Reading the interface of a minibinder against a DUF3168 protein

The surface that the binder covers on this target, a DUF3168 domain-containing protein from Gammaproteobacteria, joins the start of a helix, an aromatic stretch of strand and an acidic loop. The binder is a helical protein of 81 residues. All structures and outcomes here come from prediction, and none from experiment.

Target sequence: MNIGKGLIAWLEAELKLDAFWLERPEGVKRCCVYRCISPGTISGNLKSPGIKADTYSITVYHDDPDKGHAAAEIIRTKLNDFTGDLGGYPVQQIQPTGGFDQILNAEAGIKVYQFNRDLLINH

Starting binder: GIPRLLAILQEPDEAKRVAQSDTILALLREAVQMKREGRISKREREMLTEVRYLIGKHAAAFSDSVQDQFAVLLYELFHLN

A model of the two together, with the target as the first chain:
């Protein structure tokens, strides 16, 4: 089990939205997207190899802005100071570190709103 | 080719997909080269859209090194030109 599989499992179970790595697939109006935004990389770091402090960016996409916002707030509130088993993957601590709401029309005239929440995950 | 890349990613067995990591990466590099040469047909572009979807669904099972290479190759394939 790795952190990405744990994050997908948690997101899909808690939000009832499909989760994708890196970018939203074309035509999908309702999903979560996650990607790692690590300051620097683990490569070349001589600190303990058993502890990672990665930042993940999670974006909720939804065509209903109230539902999208509510889903994003579930991420922020439930993962604030989280410790334990994230979708089957043990984490030492999760802290929300930022985010934004961007109420934008998607390309091709389809209205899709986005809500971003960044998480620092010590694992 | 692009049809083979799609077929490998459509494999339902996760362990079989992951075992093909090197092959998937080689086929993605080939697809990038085909794009640079203007040799991707309309049908192959449709297949590549499905390839992107499947990589997004399945990426977490691959090693960090493979995921890093996926990110570079997907960017070159879909976000340059």
């Amino acid at each position: 089990m790795n952190i990405g599989k744990g994050l997908i499992a948690w997101l899909e179970a808690e939000l009832k939205l499909d989760a994708f790595w890196l970018e939203r697939p074309e035509g999908v109006k309702r999903c979560c997207v996650y990607r790692c935004i690590s300051p620097g990389t683990i490569s070349g770091n001589l600190k303990s190899p058993g502890i990672k402090a990665d930042t993940y960016s999670i974006t909720v996409y939804h065509d209903d802005p109230d539902k999208g916002h509510a889903a994003a707030e579930i991420i922020r509130t439930k993962l604030n100071d989280f410790t334990g088993d994230l979708g089957g993957y043990p984490v030492q601590q999760i802290q929300p570190t930022g985010g934004f709401d961007q109420i934008l029309n998607a390309e091709a005239g389809i209205k899709v709103y986005q809500f971003n929440r960044d998480l620092l995950i010590n694992h | 080719g692009i049809p083979r890349l799609l077929a490998i990613l459509q494999e339902p067995d996760e362990a079989k997909r992951v075992a093909q990591s090197d092959t998937i990466l080689a086929l993605l590099r080939e697809a990038v080269q085909m794009k640079r040469e203007g040799r991707i047909s309309k049908r192959e572009r449709e297949m590549l859209t499905e390839v992107r979807y499947l990589i997004g669904k399945h990426a977490a099972a691959f090693s960090d090194s493979v995921q890093d290479q996926f990110a570079v190759l997907l960017y070159e394939l879909f976000h340059l030109n």

On the target, Asn2 leads into the helix bearing Gly4 and Lys5, the strand presents Phe20 and Trp21, and the loop holds Glu23, Pro25 and Glu26. The binder meets them mostly with its third and fourth helices. Each design makes swaps in the parent, the best binder so far, and is compared with it. The first parent is the starting binder.

Design 1. With E14F and A60T, predicted affinity is much lower. In the parent, binder Glu14 forms a salt bridge with target Lys5, while Ala60 rests against target Gly4 and Lys5 and hydrogen-bonds through its backbone to Asn2. Phenylalanine cannot pair with a charge, and branched threonine may crowd the target helix. No reliable pose emerges, so both explanations are inferences.

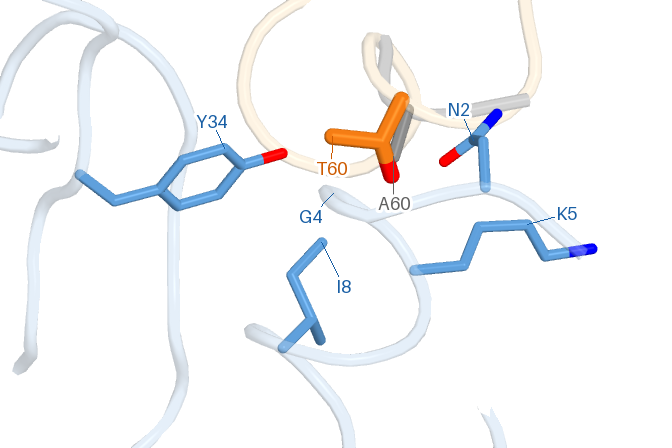
A60T overlaid on the parent's pose near target Asn2, Gly4 and Lys5, with the old side chain gray, the new one orange and target residues blue. Here and below, any dashes link polar atoms that lie close in one sampled model; only those that persist from model to model count as bonds in the text.

Design 2. I55F with A59F is predicted to be deleterious. Binder Ile55 and Ala59, a turn apart on helix 3, both lie against target Trp21. Aromatic rings can stack well on tryptophan, but adding both may overfill the space. The binder's placement is too uncertain to check this.

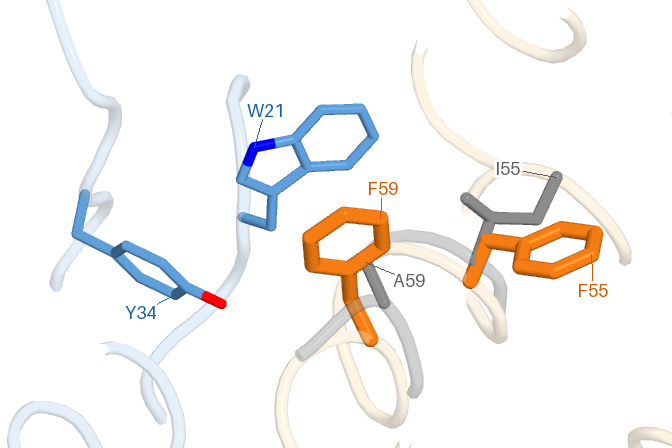
I55F and A59F with target Trp21 and Tyr34.

Design 3. T49H with F70W scores above the parent and replaces it. On helix 3, Thr49 only brushes target Glu26, whereas the longer His49 hydrogen-bonds to it. On helix 4, Trp70 lies against target Trp21, as Phe70 does in the parent. Binder Gln67 gains a hydrogen bond to Trp21, Leu74 settles against that residue, and Ala71 reaches target Leu22, while binder Asp64 loses its salt bridge to target Lys52. Either swap could account for the gain.

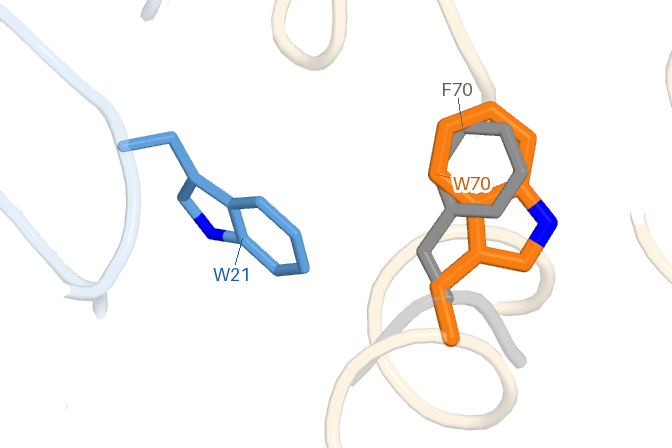
F70W beside target Trp21.

Design 4. For A60Q and W70L, the predicted effect is strongly negative. Binder Gln60 keeps the alanine's contacts, extends to target Ile8 and hydrogen-bonds to Tyr34. Leu70 still touches target Trp21, but the contacts just gained by binder Gln67, Ala71 and Leu74 disappear. A smaller residue at 70 may support helix 4 less well, or Gln60 may shift the binder. New contacts at one position need not improve the whole interface.

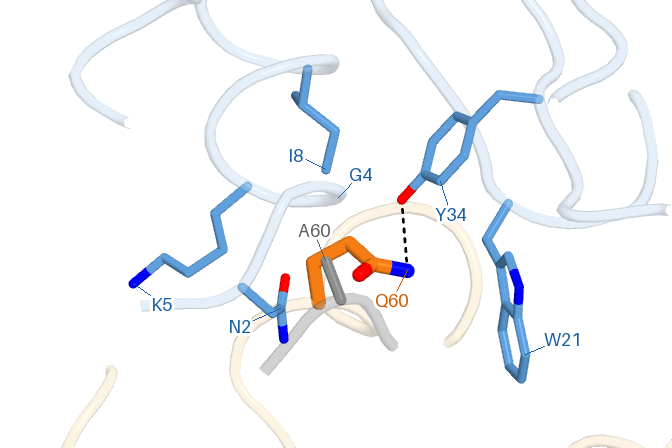
A60Q among target Asn2, Gly4, Lys5, Ile8 and Tyr34.

Design 5. G56A and L74M give a much lower predicted affinity. Binder Gly56, on helix 3, makes a backbone-to-backbone hydrogen bond with target Trp21, and Leu74 leans on the same residue from helix 4. Alanine retains the backbone groups and methionine remains hydrophobic, so the old contacts offer no clear explanation, and the new pose is unreliable.

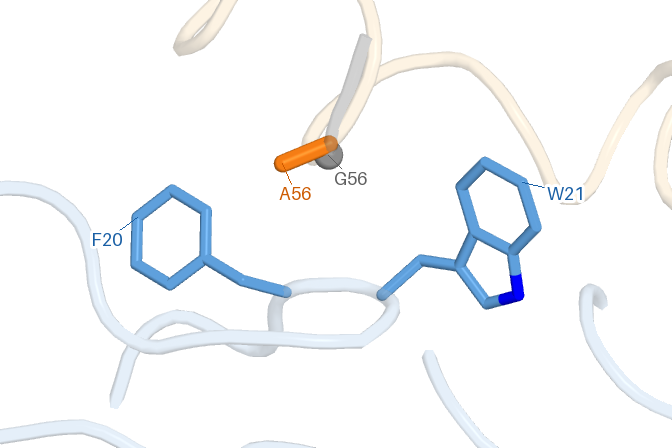
G56A next to target Phe20 and Trp21.

Design 6. The pair R52K and Q67F scores far below the parent. In that parent, binder Arg52 lies against target Glu23 and forms a salt bridge with it, while Gln67 touches and hydrogen-bonds to Trp21. Lysine keeps the charge with a shorter reach, and the phenylalanine ring cannot supply that hydrogen bond. Without a dependable pose, the cause stays open.

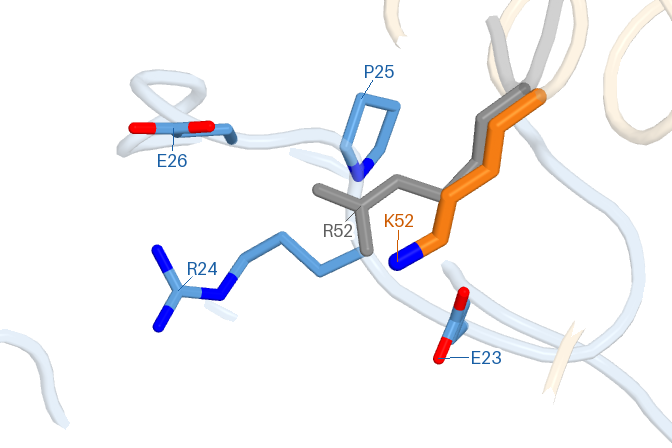
R52K overlaid on the parent's pose beside the target loop from Glu23 to Glu26.

Design 7. Combining G56A with F62L is predicted to be strongly deleterious. Binder Phe62, in the loop after helix 3, only grazes target Asn2, so any cost of leucine may lie in the binder's own packing. Ala56, at the backbone link to target Trp21, again appears in a design that cannot be placed with confidence. This casts suspicion on the alanine, though it is never tested alone.

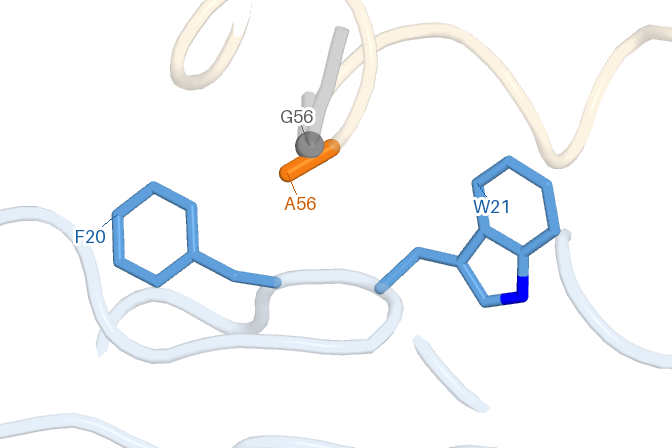
G56A with target Phe20 and Trp21.

Design 8. Predicted affinity is far lower with A61L and Q67E. Binder Ala61, at the end of helix 3, has only slight contact with target Asn2 and Lys5, and leucine adds bulk there. Glutamate at 67 keeps glutamine's shape but puts a negative charge beside target Trp21, where shedding water could be costly. The model finds no convincing arrangement.

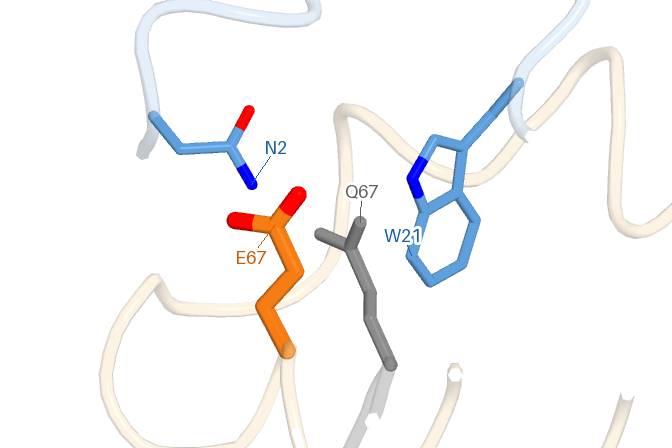
Q67E near target Asn2 and Trp21.

Design 9. E14W and K57R have a large negative predicted effect. Binder Glu14, on helix 2, gives up the charge that pairs with target Lys5. Binder Lys57 forms a salt bridge with target Glu12 and lies along Phe20, and arginine could in principle do both. The lost charge is the simpler explanation, but no trustworthy pose supports it.

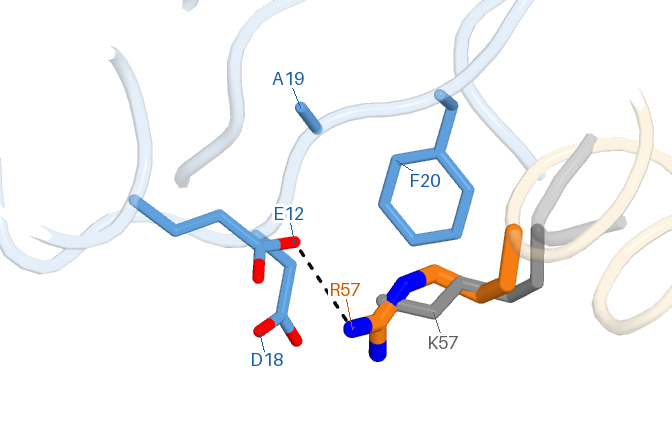
K57R with target Glu12, Asp18 and Phe20.

Design 10. With E14Y and A71L, the binder scores well below the parent. Tyrosine is another aromatic residue unable to form the salt bridge to target Lys5. Binder Ala71 sits against target Trp21 and Leu22, where leucine might push helix 4 away. The pose is again uncertain.

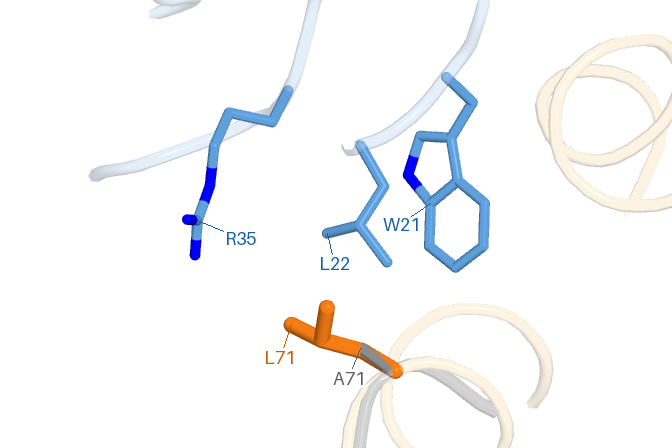
A71L overlaid on the parent's pose by target Trp21, Leu22 and Arg35.

Design 11. Y53D together with Q67W is predicted to be highly deleterious. Binder Tyr53 covers target Phe20 and Pro25 with its ring. Aspartate offers little nonpolar surface and brings a negative charge toward an acidic loop. Tryptophan is also much bulkier than the Gln67 that hydrogen-bonds to target Trp21. Either could explain why no clear binding mode appears.

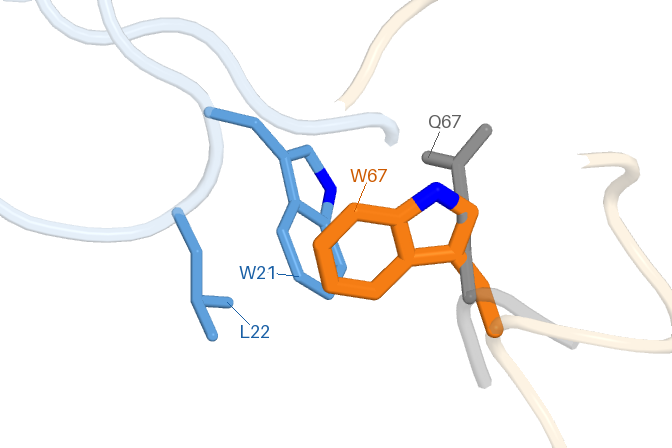
Q67W overlaid on the parent's pose by target Trp21 and Leu22.

Design 12. After I55E and L74M, predicted affinity is much lower. Binder Ile55 and Leu74 both touch target Trp21 in the parent. Glutamate puts a charge into that nonpolar contact, and flexible methionine may hold its place less well than leucine. The new contacts cannot be read with confidence.

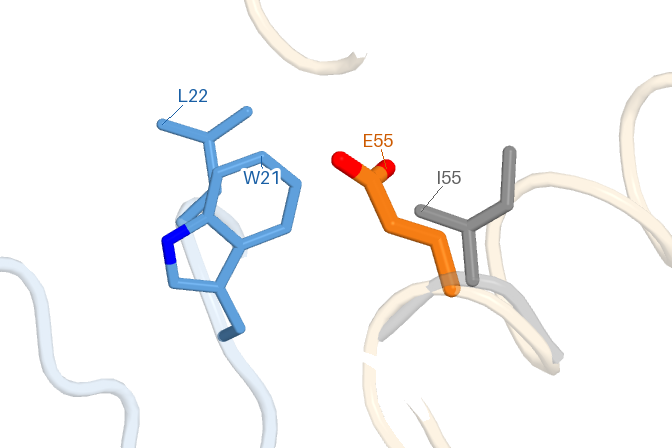
I55E overlaid on the parent's pose by target Trp21 and Leu22.

Design 13. R52Y plus L74I scores far below the parent. Tyrosine replaces the binder arginine that pairs with target Glu23, and its rigid ring may fit poorly against the loop. Isoleucine branches closer to the backbone than Leu74 and may meet target Trp21 differently. No settled pose is available to test either idea.

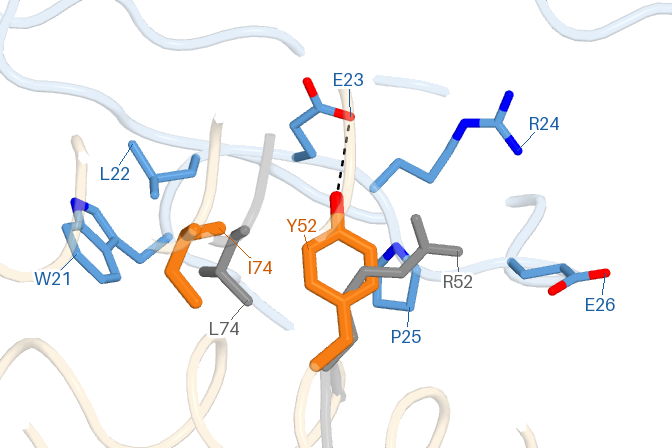
R52Y and L74I with the target stretch from Trp21 to Glu26.

Design 14. The predicted effect of A59N and H79K is strongly negative. Asparagine puts a polar amide where binder Ala59 rests on target Trp21. Near the end of helix 4, His79 hydrogen-bonds to target Glu23. Lysine might seem a good partner for that acid, but the model gives no credible complex in which to see such a pairing.

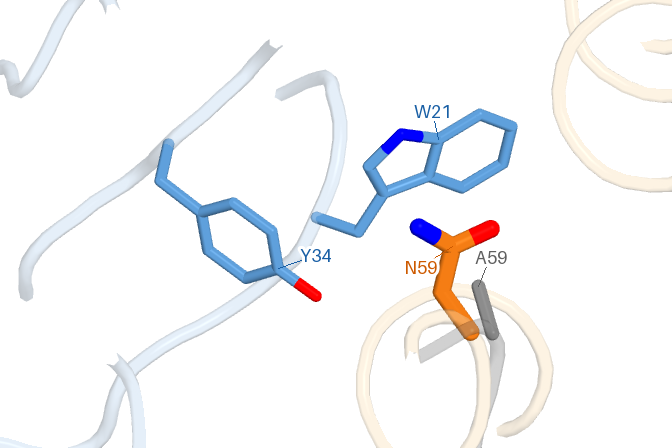
A59N overlaid on the parent's pose near target Trp21 and Tyr34.

Design 15. With R52Q and G56L, predicted affinity is much higher, and this design becomes the parent. Binder Leu56 keeps the backbone hydrogen bond to target Trp21 and adds a side chain that contacts Phe20, Trp21, Leu22, Glu23 and Pro25. Gln52 trades the arginine's salt bridge with target Glu23 for a hydrogen bond to the backbone of Glu26. Binder Ile55 and Leu74 ease away from Trp21. Leucine plausibly fills a hollow that glycine leaves empty and alanine is too short to span, although Gln52 may share the credit. The Ala56 results therefore do not mean that only glycine fits here.

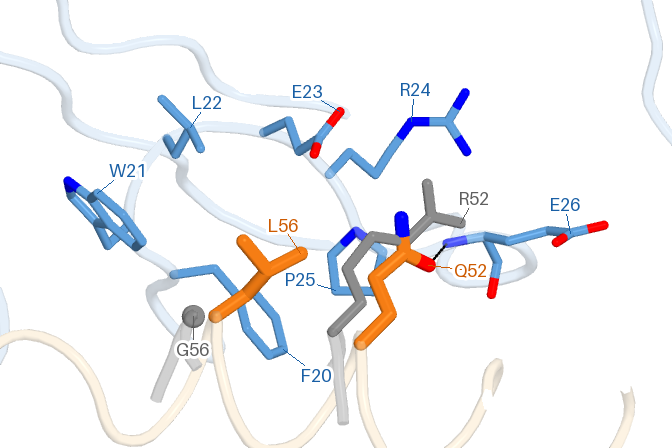
G56L and R52Q along the target stretch from Phe20 to Glu26.

Design 16. A60G with L74A is predicted to be very deleterious. Glycine removes the binder methyl group that meets target Gly4 and Lys5, and it tends to loosen a helix. Binder Leu74 now only skims target Trp21 and Leu22, so trimming it may matter more to the binder's own fold. The resulting pose is unreliable.

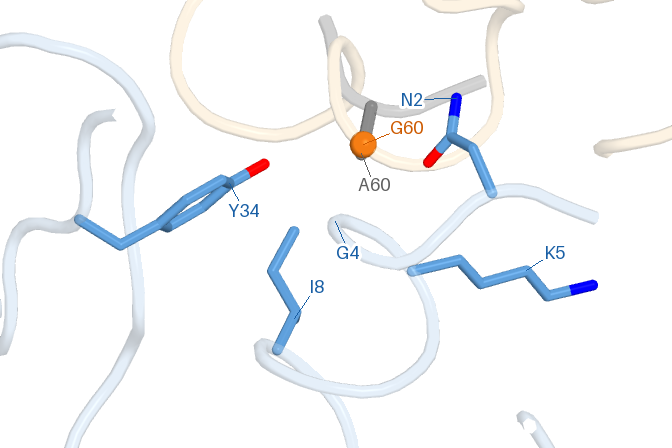
A60G by target Asn2, Gly4 and Lys5.

Design 17. A61G with W70F scores above the parent, and both swaps are kept. Binder Gly61, like the alanine before it, makes only glancing contact with target Lys5. Phe70, the starting residue, lies against target Trp21 just as Trp70 does. These contacts do not explain the gain, but the result suggests that tryptophan at 70 is dispensable in this setting.

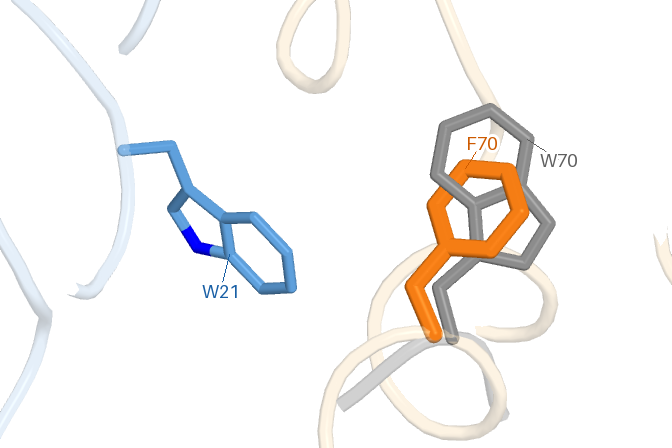
W70F beside target Trp21.

Design 17 is the best overall. It carries T49H, R52Q, G56L and A61G, has a confidently modelled interface, and scores far above the starting binder.

Final binder: GIPRLLAILQEPDEAKRVAQSDTILALLREAVQMKREGRISKREREMLHEVQYLILKHAAGFSDSVQDQFAVLLYELFHLN

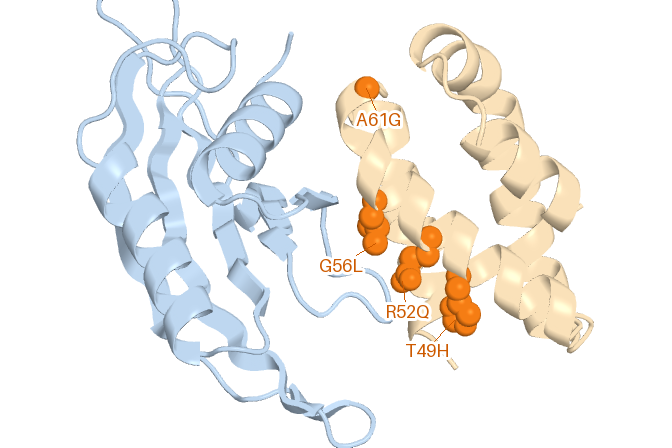
The final complex, with the target pale blue, the binder pale orange and side chains that differ from the start shown as orange spheres.

The predictions favor a binder built around target Trp21 and its neighbors. Binder Leu56 provides the center, with broad hydrophobic contact and a backbone hydrogen bond. Around Trp21, the best design has small side chains at 59 and 71, glutamine at 67 and an aromatic ring at 70. Tyr53 covers target Phe20, Pro25 and Val28, and Lys57 also rests on Phe20.

Toward the edges, the predictions favor polar partners: binder His49 for target Glu26, Gln52 for that residue's backbone, His79 for Glu23, and an acidic residue at 14 for Lys5. Alanine suits position 60, against the target helix.

They disfavor designs with aromatic residues at 14, acids at 53, 55 or 67, alanine at 56, larger side chains at 59, 60, 67 or 71, or replacements for Leu74. Every swap comes paired with another, so these are leanings rather than rules for single positions.